# Interface chemistry of a nanobody designed against ferrous iron transport protein A

Target, ferrous iron transport protein A from Anaerospora: MDDVMPLTLLKRGDKAIVASLEPLTAAHFSKLSAFGILPDVLVCVVQSSPAVILQIDYTKVALDRRIAQGIMVVKLRK

Starting nanobody (VHH): EVQLVESGGGLVQAGGSLRLSCVASGITISGRSLAWYRQPPGNERDWVATIAGSSTYYADSVKGRFTVSRDNAKNTLYLQMNSLEPEDTATYYCWDLETDIWGQGTLVTVSS

Folding the sequences together gives this model.
Amino acid sequence: MDDVMPLTLLKRGDKAIVASLEPLTAAHFSKLSAFGILPDVLVCVVQSSPAVILQIDYTKVALDRRIAQGIMVVKLRK
Amino acid sequence: EVQLVESGGGLVQAGGSLRLSCVASGITISGRSLAWYRQPPGNERDWVATIAGSSTYYADSVKGRFTVSRDNAKNTLYLQMNSLEPEDTATYYCWDLETDIWGQGTLVTVSS
């Protein structure tokens, strides 16, 4: 089984597949899904601090680290 | 006021076990997303485990050895730590996602 981890453990340049948004509240889930952050979506970390910035296709999305800690991902091996 | 208070830390020999407790007040932990993190001496805070509803997630380094659980009647989050290694030495913190509140931490020292 691939290891599932919080998005915030990833570093700049890492790619991952979103595994679960279950830790987040329904309100956060709705906002993230509107930005295309959903299970099985590929994300690339552009920045890990002070805010998390993800690249999703051609779009960049900025997240608070607290919210990013609730996004569970599987890191892709290089 | 939301408070998280950890306890159960101490000195234990490698191969031993400890159970950490995180008692919550001001929130009801049932169904909430909570996590354990740890900060090894001189290092940054590392993720250990997350519980969300009935789902649990673990860092690779602790999988199979640690178990996160909650007792809703006592409003308490637990971390059962088995087969402890010197690398598990750290201050352990519980964290509540919704409020972004951290506990004060409890020190675990694993001696060889």
């Amino acid at each position: 089984m691939d290891d599932v981890m919080p998005l915030t453990l990833l570093k700049r340049g890492d790619k991952a597949i979103v595994a679960s948004l279950e830790p987040l509240t329904a309100a956060h889930f709705s906002k993230l899904s509107a930005f295309g952050i959903l299970p099985d979506v590929l994300v690339c970390v552009v920045q890990s601090s002070p805010a998390v910035i993800l690249q999703i296709d051609y779009t960049k999305v900025a997240l608070d680290r607290r919210i990013a800690q609730g996004i569970m991902v599987v890191k892709l091996r290089k | 006021e939301v408070q998280l208070v950890e306890s159960g830390g101490g000195l234990v020999q490698a191969g031993g076990s400890l159970r950490l407790s995180c008692v919550a007040s001001g929130i009801t932990i049932s169904g909430r997303s909570l996590a354990w993190y740890r900060q090894p001496p001189g290092n940054e805070r590392d993720w250990v485990a997350t519980i969300a509803g009935s789902s649990t997630y673990y860092a690779d380094s602790v999988k199979g050895r640690f178990t996160v659980s909650r007792d809703n009647a006592k409003n308490t989050l637990y971390l059962q730590m088995n087969s402890l290694e010197p690398e598990d030495t750290a201050t352990y913190y519980c964290w509540d996602l919704e409020t972004d509140i951290w506990g004060q931490g409890t020190l675990v020292t694993v001696s060889s």

Residues are numbered sequentially along each chain, not by an antibody scheme. All structures, and each replacement's effect on binding, were computed rather than measured.

In the starting model, the binder's CDR1 and CDR2 loops met target loop residues E22 and P23 and strand residues S20 and M72. CDR3 reached from target P23 and L24 to helical R66 and Q69. In the framework, W47 lay against target M5, P6, L9 and M72, while K63 formed a salt bridge with target D3.

## The large side chains of CDR2 and CDR3

The first variant, Y57W+Y58W+L97W, was predicted to leave binding about the same. W57 kept contact with target V4 and M72 but exchanged tyrosine's hydrogen bonds to S20 and E22 for packing against S20 and P23. Binder position 58 still only grazed target V4. W97 left target P23, retained L24 and reached T25, H28 and I67. Gains and losses may have cancelled, and the starting design remained the incumbent, or best so far.

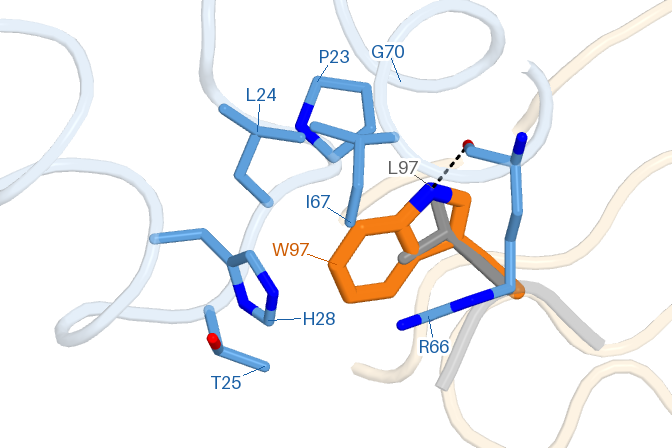
L97W near target L24, T25, H28 and I67, with the old side chain gray, the new one orange and target residues blue. Each close-up shows one of several predicted models, with close polar atoms joined by dashes; the text goes by what most predictions agree on, which may be fewer bonds.

L97V was predicted to diminish binding sharply. Leucine had rested against target P23 and L24, its backbone hydrogen-bonded to R66, whereas the variant could not be placed reliably. Valine, shorter and branched near the backbone, may have lacked the reach or altered the loop.

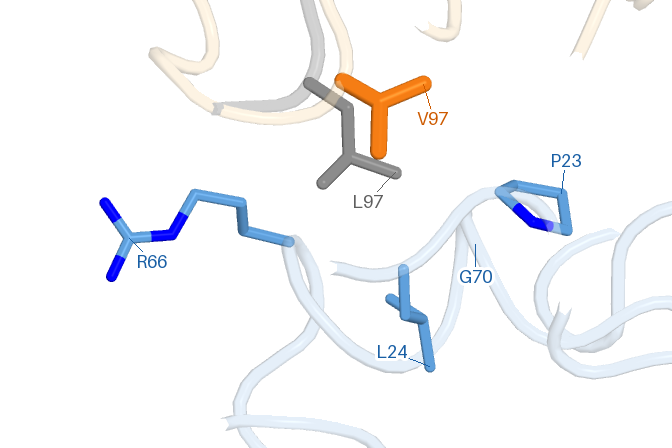
L97V beside target P23, L24 and R66.

Y57N, too, was predicted to diminish binding greatly. No dependable complex emerged. Asparagine can form hydrogen bonds, but probably could not replace the ring that covered target V4 and M72.

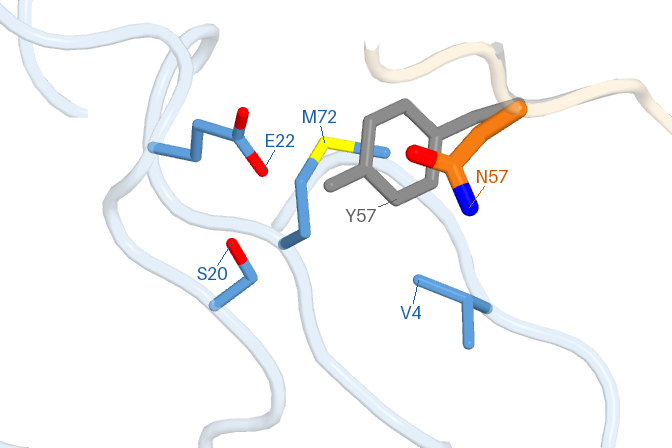
Y57N with target V4, S20, E22 and M72.

## The contacts with target R66 and E22

In CDR3, D100A was predicted to diminish binding. Alanine still touched target R66, as aspartate had, but the backbone hydrogen bond from binder L97 to R66 disappeared. Removing a negative charge beside the arginine plausibly weakened their attraction.

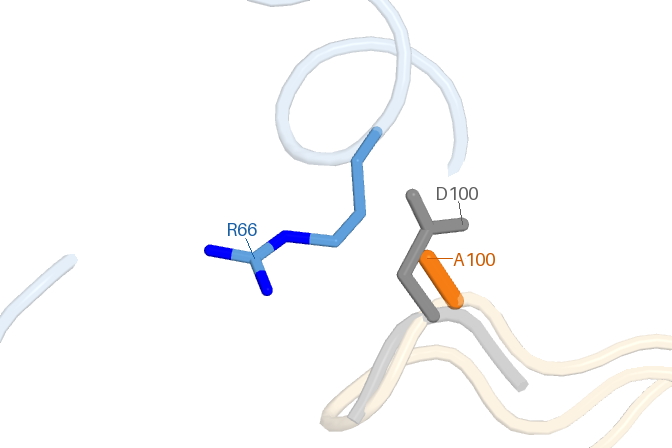
D100A next to target R66.

The CDR2 replacement G53S was predicted to boost binding, and this variant became the incumbent. Glycine had scarcely reached target E22, whereas serine hydrogen-bonded to it. Binder S54 gained side-chain and backbone hydrogen bonds to E22, and S55 gained a backbone one. Surrounding the carboxylate with donors apparently outweighed losing the backbone bond between binder L97 and target R66.

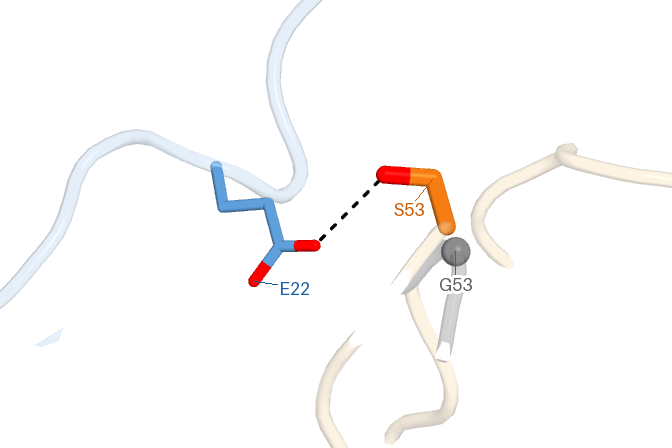
G53S facing target E22.

## The loops around target P23

The combination S33W+L97R+D100W was predicted to diminish binding severely. In the incumbent, S33 of CDR1 had touched target P23 and hydrogen-bonded to its backbone, L97 had covered P23 and L24, and D100 had adjoined R66. The variant had no reliable placement. Added bulk or positive charge near target R66 might have been responsible, but the effects could not be separated.

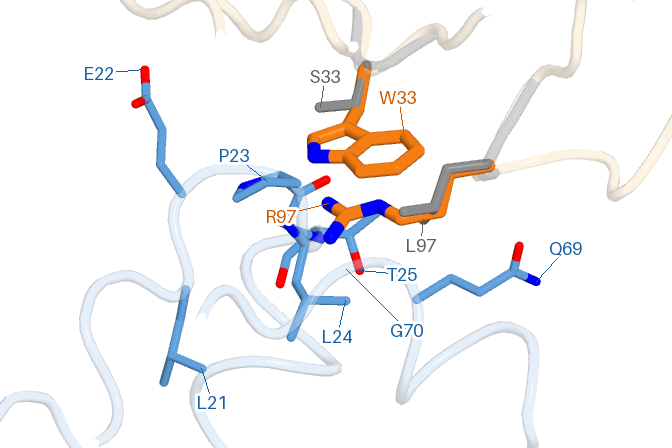
L97R and S33W, overlaid on the earlier design's pose, near target E22, P23, L24 and Q69.

Alone, S33I was predicted to diminish binding steeply. Isoleucine lacks the hydroxyl that suited the backbone of target P23 and needs more room, either of which could explain why no convincing complex was found.

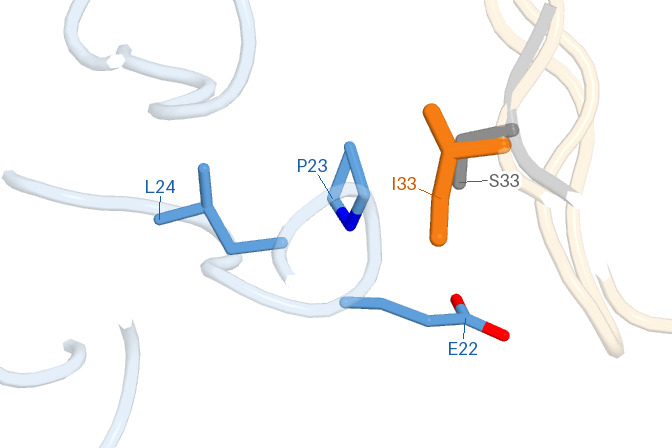
S33I beside target E22, P23 and L24.

With S33Y, predicted binding was again greatly diminished, and the binder's placement was uncertain. Tyrosine carries its hydroxyl far from the backbone, so the result suggested that serine's small size mattered here.

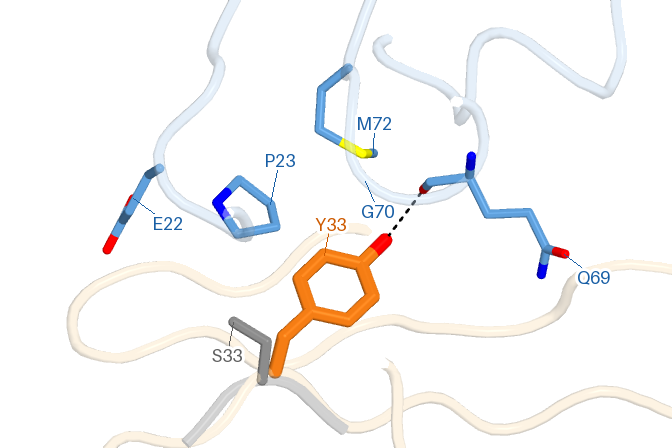
S33Y among target E22, P23, Q69 and M72.

Within CDR3, L97W+E98Q+D100A was predicted to diminish binding heavily. Between L97 on target P23 and L24 and D100 on target R66, binder E98 had touched T25 and made a backbone hydrogen bond to R66. New contacts could not be assigned. Removing both acidic side chains near that arginine was a plausible cause, although only D100A had been tested alone.

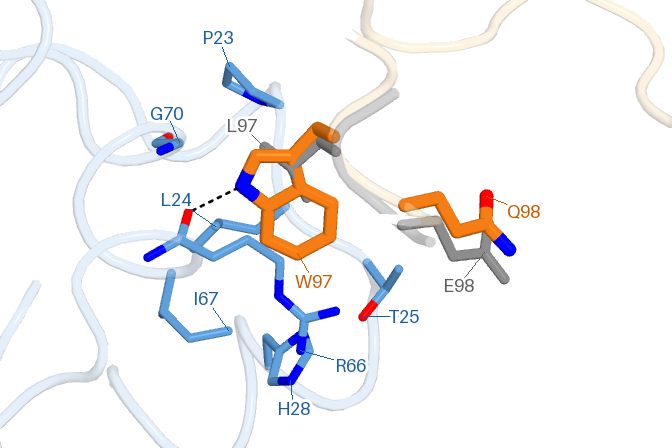
L97W and E98Q with target P23, L24, T25 and R66.

For S55F+Y57I+Y58F in CDR2, the prediction was strongly diminished binding, with no trustworthy arrangement of the chains. The replacements removed the S55 and Y57 hydroxyls that bonded to target E22, and the ring over V4 and M72. These losses probably mattered more than altering peripheral Y58, though none was isolated.

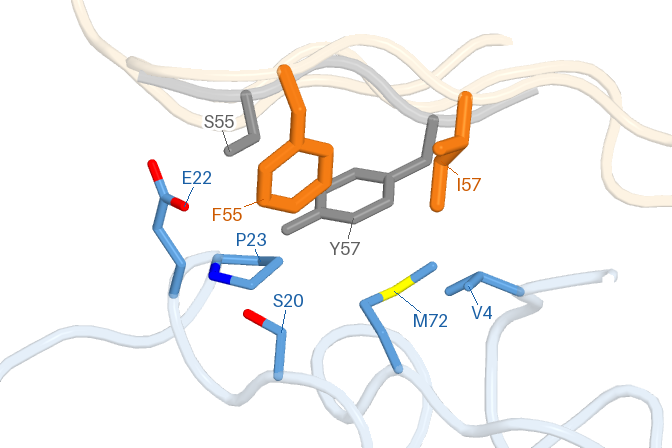
Y57I and S55F near target V4, S20, E22 and M72.

## Target Q69 and the E22 loop

S53H+W95N+L97M was predicted to boost binding, and all three replacements passed into the incumbent. Binder W95 had leaned on target R66 and Q69; the smaller N95 hydrogen-bonded to Q69, as suits two amides. Flexible M97 also met Q69, leaving leucine's contacts with P23 and L24. H53 merely brushed target E22, which lost its hydrogen bonds to binder position 53, Y57 and the S55 backbone. A better fit around Q69 may have compensated, but no single replacement could be credited.

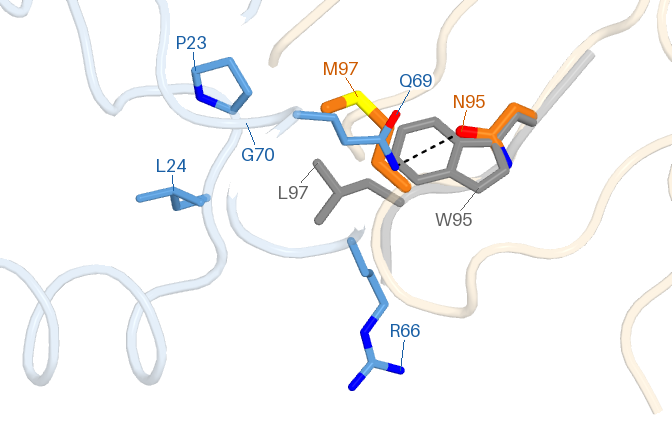
L97M and W95N with target P23, L24, R66 and Q69.

A52K, in CDR2, was predicted to diminish binding sharply. Lysine preserved alanine's packing against target E22 and P23 and added a hydrogen bond to the L24 backbone. Binder Y57 regained its bond to E22, but S54 lost both of its own. The longer side chain may have disturbed the loop despite its complementary charge, although these contacts did not fully explain so large a drop.

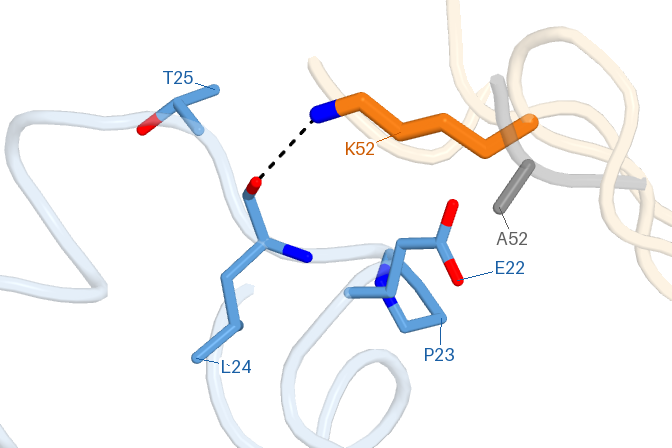
A52K alongside target E22, P23, L24 and T25.

Predicted binding was essentially unchanged by S54T, so the incumbent kept serine. Threonine retained both the backbone and side-chain hydrogen bonds to target E22, suggesting that its extra methyl group mattered little.

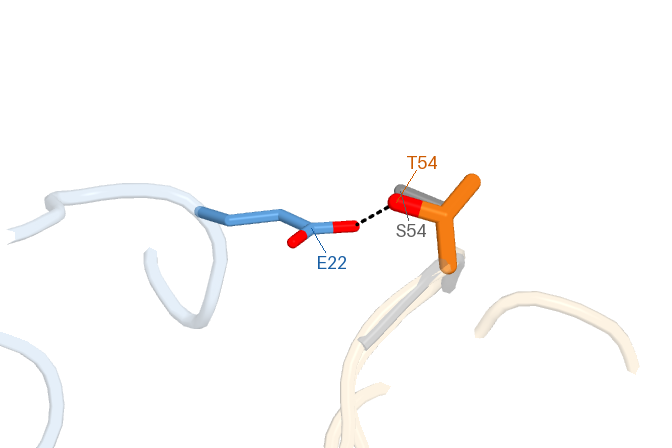
S54T beside target E22.

## The CDR2 and CDR3 flanks

Together, T50F+Y57N+M97E were predicted to diminish binding greatly. Binder T50 had hardly touched target P23, Y57 had covered V4, S20 and M72, and M97 had lain against Q69. The variant gave no credible complex. Y57N had been damaging alone and might have sufficed, leaving the other replacements' effects unknown.

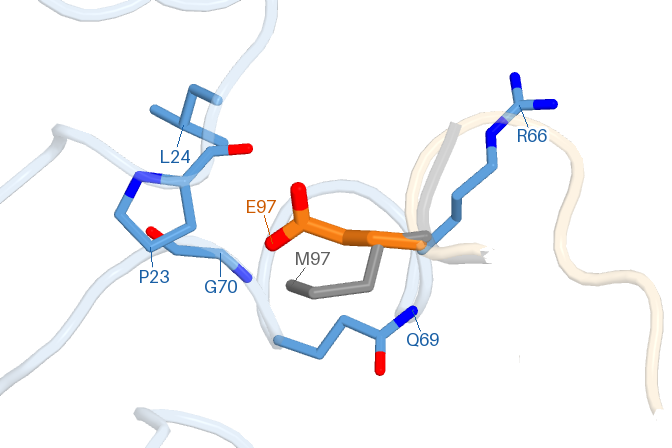
M97E, overlaid on the earlier design's pose, near target P23, R66 and Q69.

The replacement A52R was predicted to diminish binding severely, and its contacts could not be established. As with lysine, a long cationic side chain seemed ill suited to the space alanine occupied against target E22 and P23.

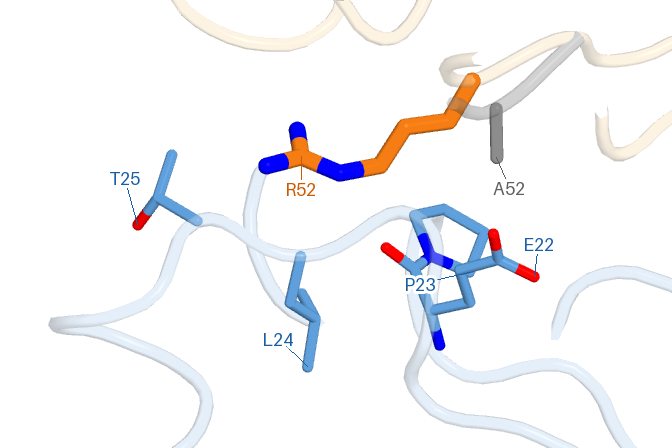
A52R with target E22, P23, L24 and T25.

D100L diminished predicted binding. Leucine, like aspartate, lay against target R66. Since both alanine and leucine kept that contact yet fared worse, aspartate's charge probably mattered more than its size.

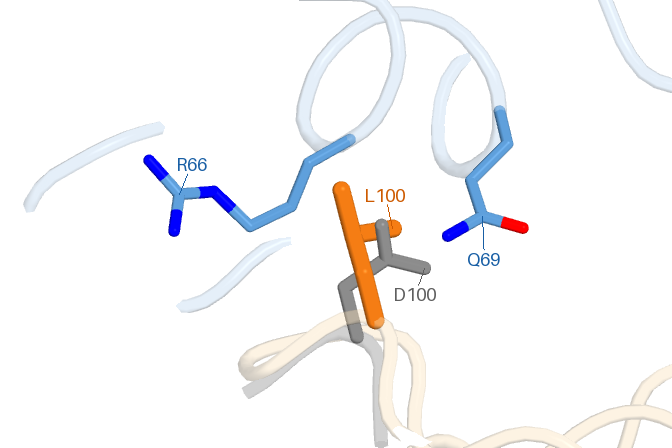
D100L near target R66 and Q69.

## The resulting interface

The best design carried G53H+W95N+L97M relative to the start, with position 53 having passed through serine. It was predicted to bind far better than the starting nanobody, although confidence in its modelled interface was moderate.

Final sequence: EVQLVESGGGLVQAGGSLRLSCVASGITISGRSLAWYRQPPGNERDWVATIAHSSTYYADSVKGRFTVSRDNAKNTLYLQMNSLEPEDTATYYCNDMETDIWGQGTLVTVSS

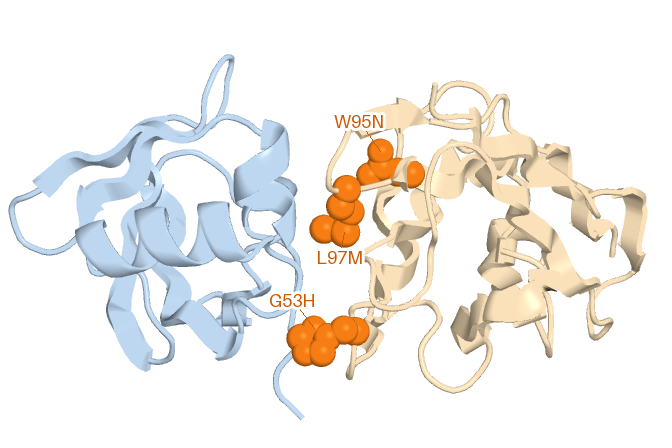
The final complex, with the target pale blue, the binder pale orange and side chains differing from the start as orange spheres.

The predictions favored small binder residues against target P23, namely S33 and A52, and hydroxyl side chains at binder positions 54 and 55 around target E22. They also favored an aromatic residue at 57 over target V4 and M72, and aspartate at 100 beside target R66. Target Q69 was best served by polar N95 and flexible M97, tested only together with H53, and it also hydrogen-bonded to framework Y37. Framework W47 and K63 kept their hydrophobic contacts and salt bridge but were never varied. The changes to avoid, by these predictions, were bulk at binder position 33, long basic side chains at 52, loss of the ring at 57, valine at 97 and nonpolar residues at 100.